Nanobody design against a DUF5615 family PIN-like protein from Saprospirales

Target sequence: MLKFVVDTQLPRKLSDKLDELGADSIHVSHYLAGHLFDDIEIKEIAIGQDRIIVSKDADFHNHFVLKGSPPKILLLKVGNISNKELLRFIELHYPDIFSFFEQGNNMIVIDRQSIAVYR

Starting nanobody, numbered sequentially along the chain: QVQLVETGGGLVQPGGSLRLSCAASGFIFDESIMGWARQVPGKGLEWVSYIISDGGQKYQDSVKGRFTISRDNAKSTVYLQMNSLKPEDTAVYYCATDALFGPGSKPQPSWGQGTQVTVSS

Backbone model:
């Protein structure tokens, strides 16, 4: 079972969808002070609870290139997307996301055209 | 088993000071965000302050400059120094792990029993 923490800039409904797909997901808004969290707090949660960060923020990509895992990262390069389209997108690709993390990859970068995986 | 034990509450006059302590056990303290929340009478639970593993700290606006959070990783203890106390600071104060999850959050926070702080003349 994969565990996720979903960044503030993504909707809470995405975290709910990941749960429906069989994950254990939290959204940063679950925290009382979550509106104040930046990359540091999110990384602390991810490392301390063994969760994959779900974000659109390229800064997590840059951190991974320089420092590696932990934390593991699911980076969504989907641009401006409605909540409906985002949930559909995650549902469509979740089997591949699950498989790639289970194979030992530590970052997945996914857009509408491709999936890139990194150890 | 996670245990959190708060001490240091009491009755104090406006302008007074108190220092709260929270002794923690049963988890990896050094890797946890620790914090304080308070239950104000007639209101919901609100966060007060948190401190991350490297010592970085944040405060609710109403307590900035008056309250100071700190941690001692060797003793697995978090502290809240409360100065210039006001009647509106009257609350039950709770120590928590994992950055103070809100009510109904999927992962439930570990809370202590709380310690009463009463600020009254």
């Amino acid at each position: 079972m994969l565990k996720f923490v979903v960044d503030t800039q993504l909707p809470r409904k995405l975290s709910d969808k990941l749960d429906e797909l069989g994950a254990d997901s939290i959204h940063v808004s679950h925290y009382l002070a979550g509106h104040l969290f930046d990359d540091i707090e999110i990384k602390e949660i991810a490392i301390g609870q063994d969760r994959i960060i779900v974000s659109k923020d390229a800064d997590f990509h840059n951190h991974f290139v320089l420092k590696g895992s932990p934390p593991k990262i699911l980076l969504l390069k989907v641009g401006n997307i409605s909540n409906k389209e985002l949930l559909r997108f995650i549902e469509l690709h979740y089997p591949d996301i699950f498989s790639f993390f289970e194979q030992g990859n530590n970052m997945i970068v996914i857009d509408r055209q491709s999936i890139a995986v990194y150890r | 088993q996670v245990q959190l034990v708060e001490t240091g509450g009491g009755l104090v006059q406006p302008g007074g000071s108190l220092r709260l302590s929270c002794a923690a056990s049963g988890f990896i303290f050094d890797e946890s965000i620790m914090g304080w929340a308070r239950q104000v009478p007639g209101k919901g639970l609100e966060w007060v302050s948190y401190i991350i593993s490297d010592g970085g700290q944040k405060y609710q606006d109403s307590v900035k400059g008056r309250f100071t959070i700190s941690r001692d990783n060797a003793k697995s203890t978090v502290y809240l120094q409360m100065n210039s106390l006001k009647p509106e600071d009257t609350a039950v104060y709770y120590c928590a792990t994992d950055a103070l999850f809100g009510p109904g959050s999927k992962p439930q926070p570990s809370w202590g029993q709380g310690t009463q702080v009463t600020v009254s003349s």

All structures here are models, and every effect on binding is computed rather than measured.

Step 1. The mutation is I52->G, in CDR2, where the isoleucine only grazes target I40, E41 and E44. With it in place, the binder is predicted to bind far worse than the starting design, which remains the template. The variant has no reliable docked position. So light a contact hardly explains the loss, but glycine may leave a cavity or loosen the loop.

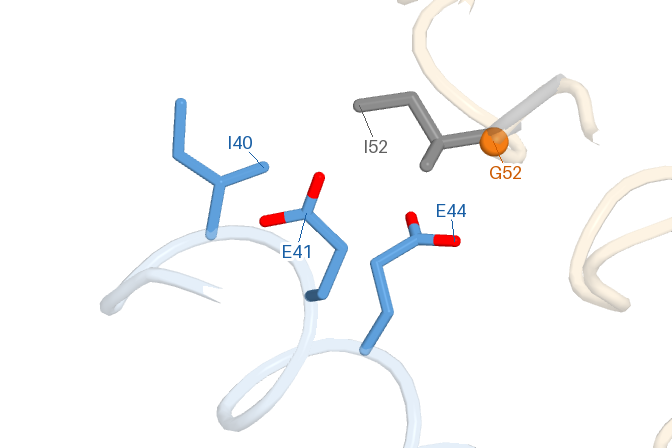
I52->G laid onto the earlier pose near target I40, E41 and E44, with the old side chain gray, the new residue orange and target residues blue. Only one of the repeated predictions is pictured each time, with dashes for its possible hydrogen bonds; the text counts only contacts that most of the models share.

Step 2. S53->N replaces a CDR2 serine that hydrogen-bonds to target E44 through both backbone and side chain. Predicted binding weakens, and the template stays. The model cannot place this variant with confidence; the longer amide may not reproduce serine's bonding geometry.

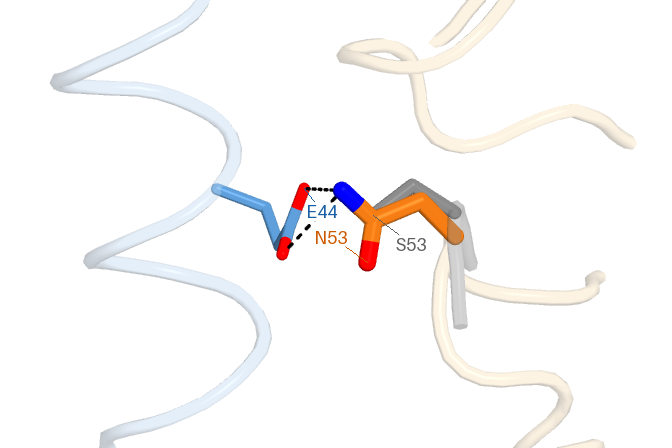
S53->N beside target E44.

Step 3. F101->Y adds a hydroxyl to a CDR3 ring that rests against target Y31. The prediction places it above the template, which it replaces. The pose shifts, and Y101 keeps no steady target contact. Binder E31 now touches target Q49 and forms a backbone hydrogen bond to it, while binder I33 trades target E44 for Y31. Binder L45 leaves target L32, and binder S53 loses its backbone bond to E44. The benefit probably comes indirectly, through the new seating.

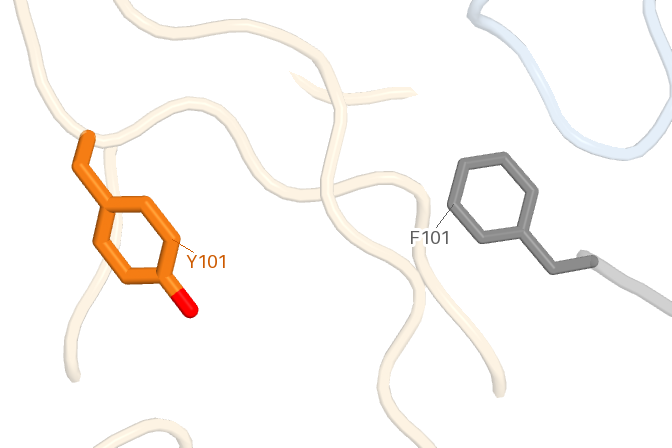
F101->Y, with the old binder laid onto the new pose and no target residue close enough to draw.

Step 4. K106->R changes a CDR3 lysine that, in the current pose, forms a salt bridge with target D19, hydrogen-bonds to the S25 backbone and lies against H30. In the modeled complex, the variant binds less favorably than the template and is dropped. R106 pairs with target D24 instead and comes near the like-charged R51. The pose shifts, undoing binder E31's contacts with target Q49. The broad guanidinium group seems a poor fit for the lysine's site.

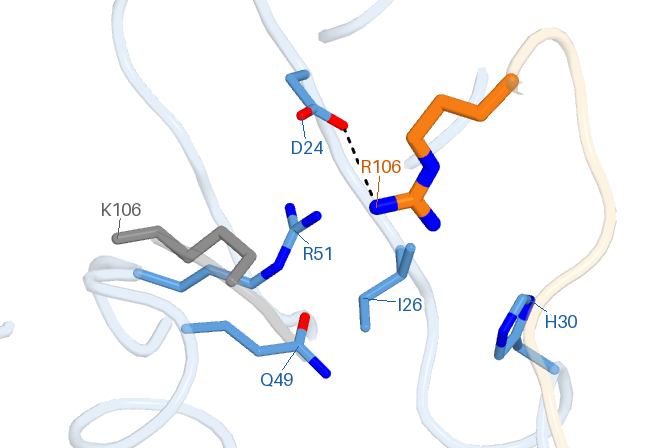
K106->R, with the old binder laid onto the new pose, near target D24, I26, H30, Q49 and R51.

Step 5. P103->W replaces a CDR3 proline that just brushes target M1 and D24. Predicted affinity slips, so the template is kept. W103 lies against target Y31 and L32, with a backbone-to-backbone hydrogen bond to L32. However, the binder moves, and its E31 and I33 lose target Q49 and Y31, respectively. The bulky ring probably gains its contacts at the cost of a more favorable pose.

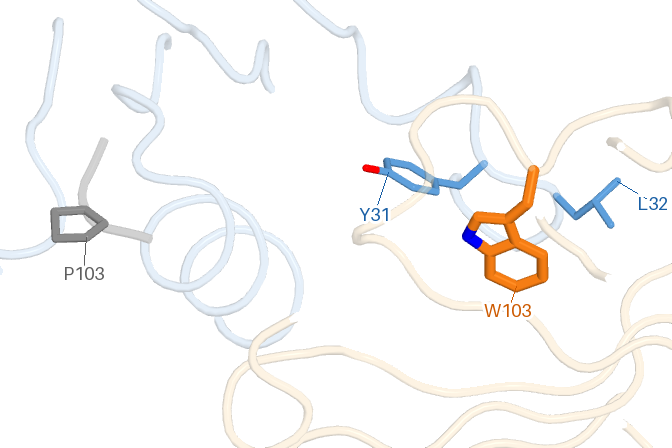
P103->W, with the old binder laid onto the new pose, against target Y31 and L32.

Step 6. I33->W enlarges a CDR1 side chain that sits against target Y31 and F37. The binder is expected to bind worse, and the mutation is discarded. W33 keeps Y31 but exchanges F37 for L32. Binder P107 gains a backbone bond to target H30, while binder I52 loses target I45. The indole may be too large to share this space with CDR2.

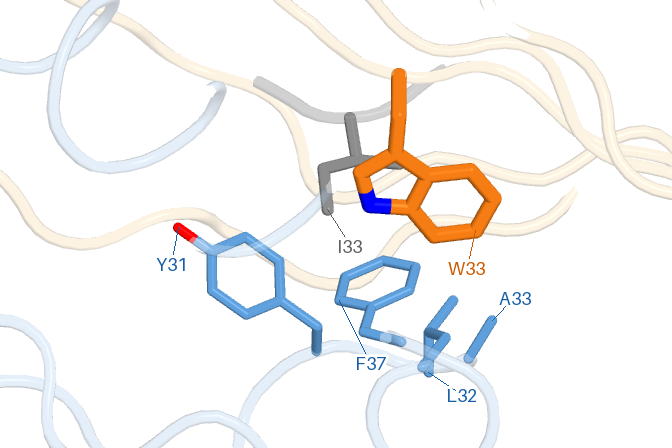
I33->W among target Y31, L32, A33 and F37.

Step 7. I33->V shortens the same side chain, which contacts target Y31 and F37, by one carbon. Predicted binding improves, and V33 joins Y101 in the template. Valine touches only Y31, so added contact does not explain the gain. Taken with the tryptophan result, it suggests a tight space that suits a small hydrophobic residue.

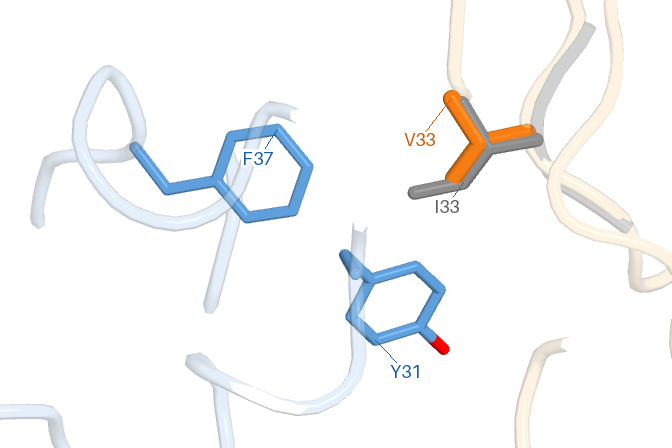
I33->V beside target Y31 and F37.

Step 8. Y50->F + P107->N alters both CDR2 and CDR3. Binder Y50 lies against target A33, L36, F37 and E41 and hydrogen-bonds to E41; binder P107 rests on target I26, H30 and Y31. The pair is predicted to fall far below the template and is not kept. No dependable pose emerges. Losing the tyrosine hydroxyl or the proline's rigid nonpolar ring could be responsible, and this step cannot separate them.

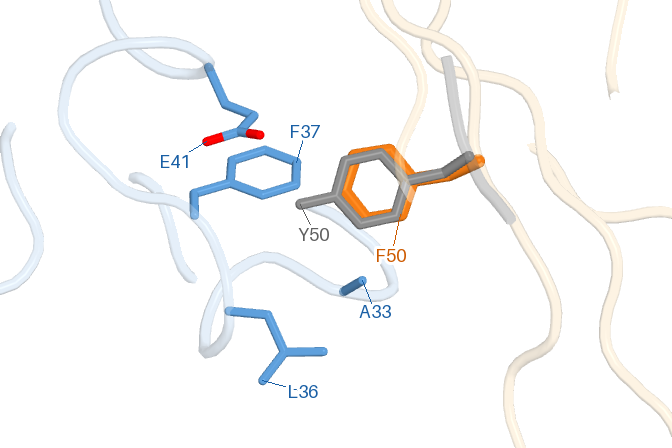
Y50->F near target A33, L36, F37 and E41.

Step 9. S53->F puts an aromatic ring in place of the serine that hydrogen-bonds to target E44. The modeled variant binds less favorably, leaving the template unchanged. F53 spreads over target E44, I45, G48 and Q49, and binder G56 gains a backbone bond to E44. The serine's bond is gone, though, and binder E31 no longer nestles against Q49, possibly because the ring crowds it out.

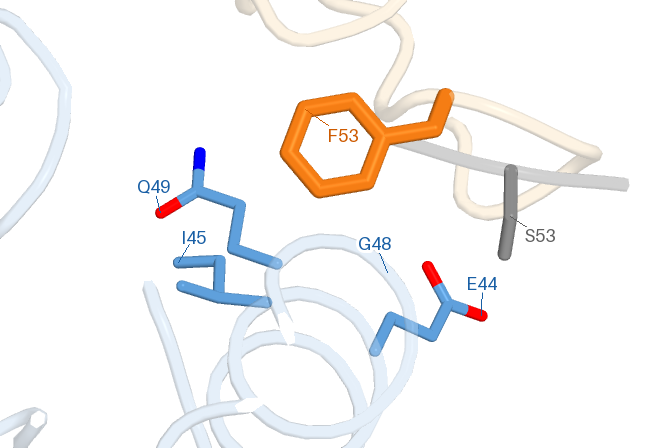
S53->F over target E44, I45, G48 and Q49.

Step 10. K106->R is made on the template that now carries V33, where the lysine still engages target D19, S25 and H30. Predicted affinity drops sharply, and lysine stays. This time the complex has no trustworthy pose, which again suggests that positive charge alone is not enough here.

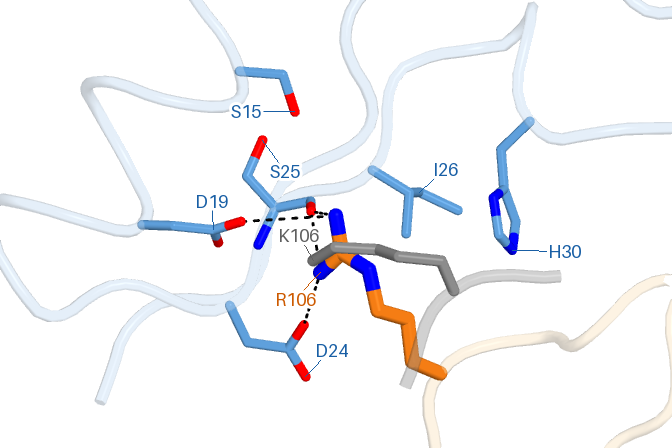
K106->R near target S15, D19, D24, S25, I26 and H30.

Step 11. S53->L + G55->E changes the CDR2 serine bonded to target E44 and a glycine that only skims target I40 and E44. The binder is predicted to bind better, and both mutations enter the template. L53 lies along target E44, I47 and G48, and the backbones of binder L53, D54, E55 and G56 all hydrogen-bond to E44. Binder L100 also reaches target Q49. The loop appears to cup the carboxylate, which may outweigh the repulsion between binder E55 and target E44. Neither mutation can be credited alone.

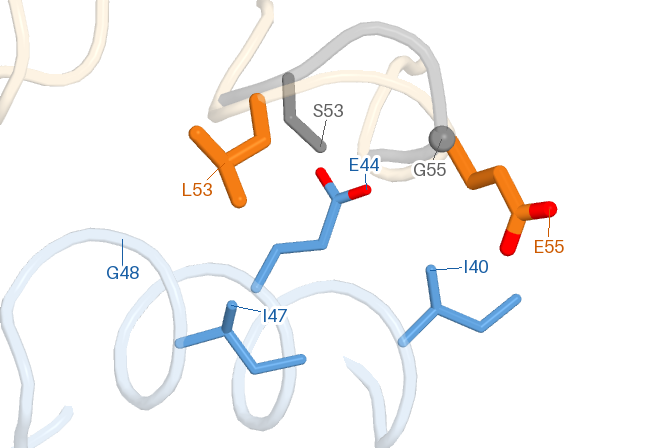
S53->L + G55->E around target I40, E44, I47 and G48.

Step 12. P107->D puts an acid in place of the proline resting on target I26, H30 and Y31. Predicted binding weakens greatly, and the template stands. The variant finds no convincing position on the target. A charged group probably suits this largely nonpolar patch poorly, and the loop loses proline's stiffness. Either polarity or flexibility could also have contributed in step 8.

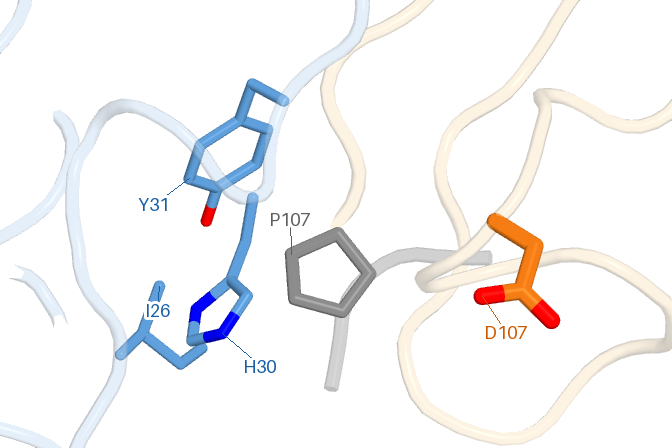
P107->D laid onto the earlier pose, at target I26, H30 and Y31.

Step 13. I52->L moves the branch point of a side chain that now fits against target F37, E41, E44 and I45. The prediction puts it below the template, so isoleucine is retained. L52 keeps E41 and E44 but loses the hydrophobic F37 and I45. Neighboring binder L53 gives up its side-chain contact with target E44 and I47 for Q49. Together with step 1, this suggests that isoleucine's particular shape both fills the site and positions the loop.

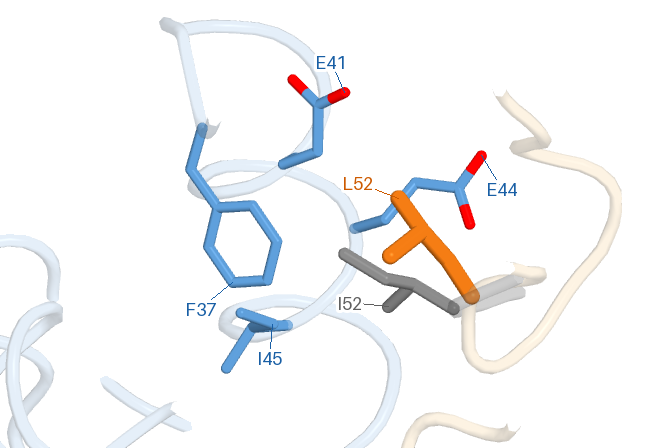
I52->L among target F37, E41, E44 and I45.

Step 14. L53->N + E55->G replaces the leucine lying on target E44, I47 and G48, and the glutamate that sits near E44's like charge. Both bond to E44 through their backbones. The modeled variant binds less favorably than the template and is set aside. N53 hydrogen-bonds to E44 and binder K58 gains a bond to the target L36 backbone, but G55 hardly reaches E44. Binder D54 and G56 lose their bonds to it, and binder L100 leaves target Q49. The loop's hold on E44 seems to matter more than relieving the repulsion.

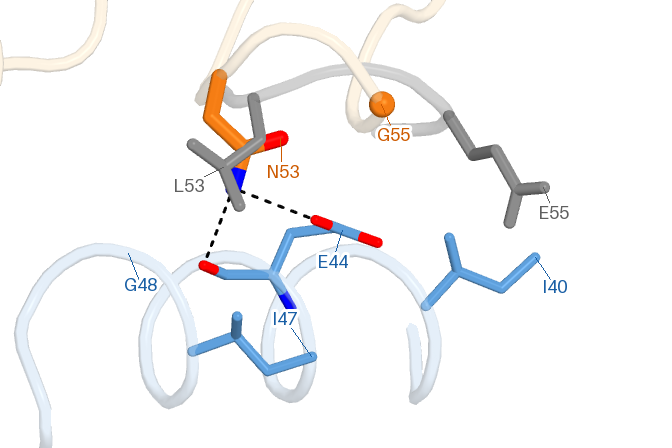
L53->N + E55->G around target I40, E44, I47 and G48.

Step 15. K106->R is made on the template carrying L53 and E55, with the lysine still contacting target D19, S25 and H30. Computed affinity falls steeply, and the mutation is rejected. R106 keeps H30 but pairs with target D16, losing D19 and the S25 backbone bond. Lysine's compact ammonium group can apparently serve both partners in a way that arginine cannot.

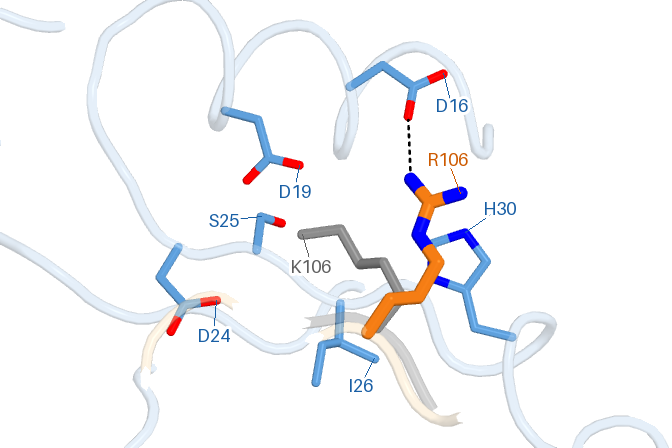
K106->R near target D16, D19, D24, S25, I26 and H30.

Step 16. Y101->F removes the hydroxyl from a CDR3 residue with no lasting target contact. The binder is expected to bind worse, so tyrosine stays. F101 has no stable contact either, and the only addition is a bond from binder K58 to the target L36 backbone. The result agrees with step 3, but the contacts do not explain it.

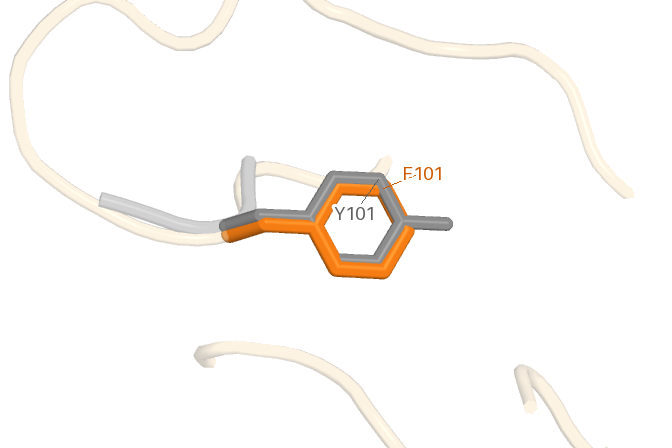
Y101->F, with no target residue close enough to draw.

Step 17. G56->S + D98->F changes a CDR2 glycine whose backbone bonds to target E44, and a CDR3 aspartate that touches target Y31 and L32 and hydrogen-bonds to the L32 backbone. Predicted binding weakens greatly, and neither mutation is kept. S56 still bonds to E44, but F98 retains only Y31. Binder Y50 moves toward target L32, losing L36 and its bond to E41, while binder E31 loosens from target Q49. This rearrangement is a likely cause, though it cannot be assigned to either mutation.

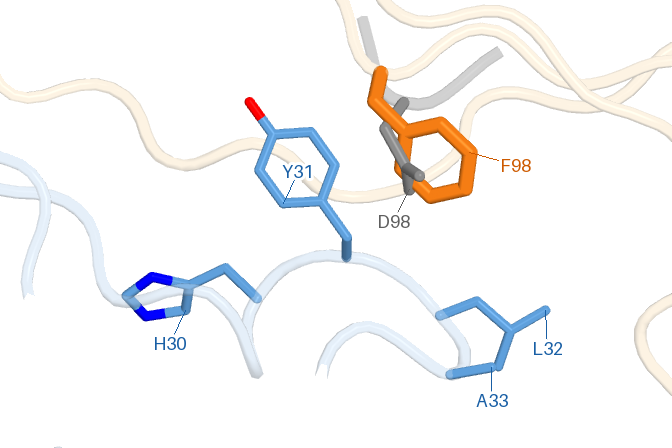
D98->F near target H30, Y31, L32 and A33.

The best design overall is the template from step 11, carrying I33->V + S53->L + G55->E + F101->Y. It is predicted to bind far better than the starting nanobody, and its interface is modeled with confidence.

Final sequence: QVQLVETGGGLVQPGGSLRLSCAASGFIFDESVMGWARQVPGKGLEWVSYIILDEGQKYQDSVKGRFTISRDNAKSTVYLQMNSLKPEDTAVYYCATDALYGPGSKPQPSWGQGTQVTVSS

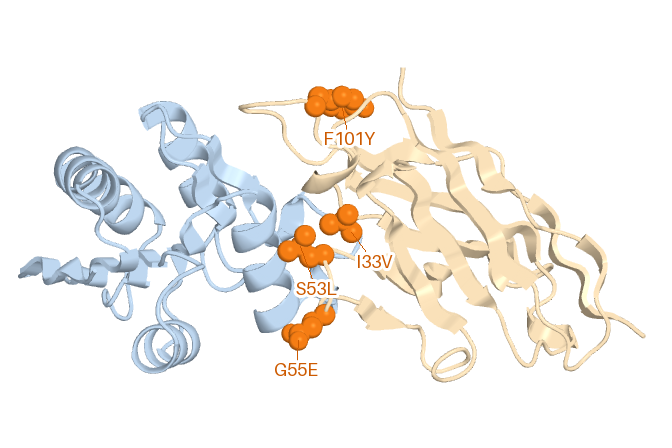
The final complex, with the target pale blue, the binder pale orange and side chains that differ from the start shown as orange spheres.

The predictions favor a binder that grips the target's acidic E41/E44 helix with CDR2. Binder positions 53 to 56 offer backbone hydrogen bonds to E44, an arrangement seen with L53 and E55 together. Isoleucine at 52 fills the space by target F37 and I45. Binder Y50 bonds to target E41 and covers A33, L36 and F37, while binder K58 pairs with target D38 and E41.

Around target H30, Y31 and L32, the models prefer compact side chains: valine at binder position 33 and proline at 107, alongside binder D98, which bonds to the L32 backbone. Lysine at 106 links target D19 with the S25 backbone. The favored pose also keeps binder E31 against target Q49, and tyrosine is preferred at binder position 101 despite making no steady contact.

The predictions argue against tryptophan at binder position 33 or 103, phenylalanine or asparagine at 53, glycine or leucine at 52, arginine at 106 and aspartate at 107. Y50->F + P107->N and G56->S + D98->F are disfavored as pairs. Larger side chains often find new contacts on this target, yet fare worse in the models when they displace existing ones.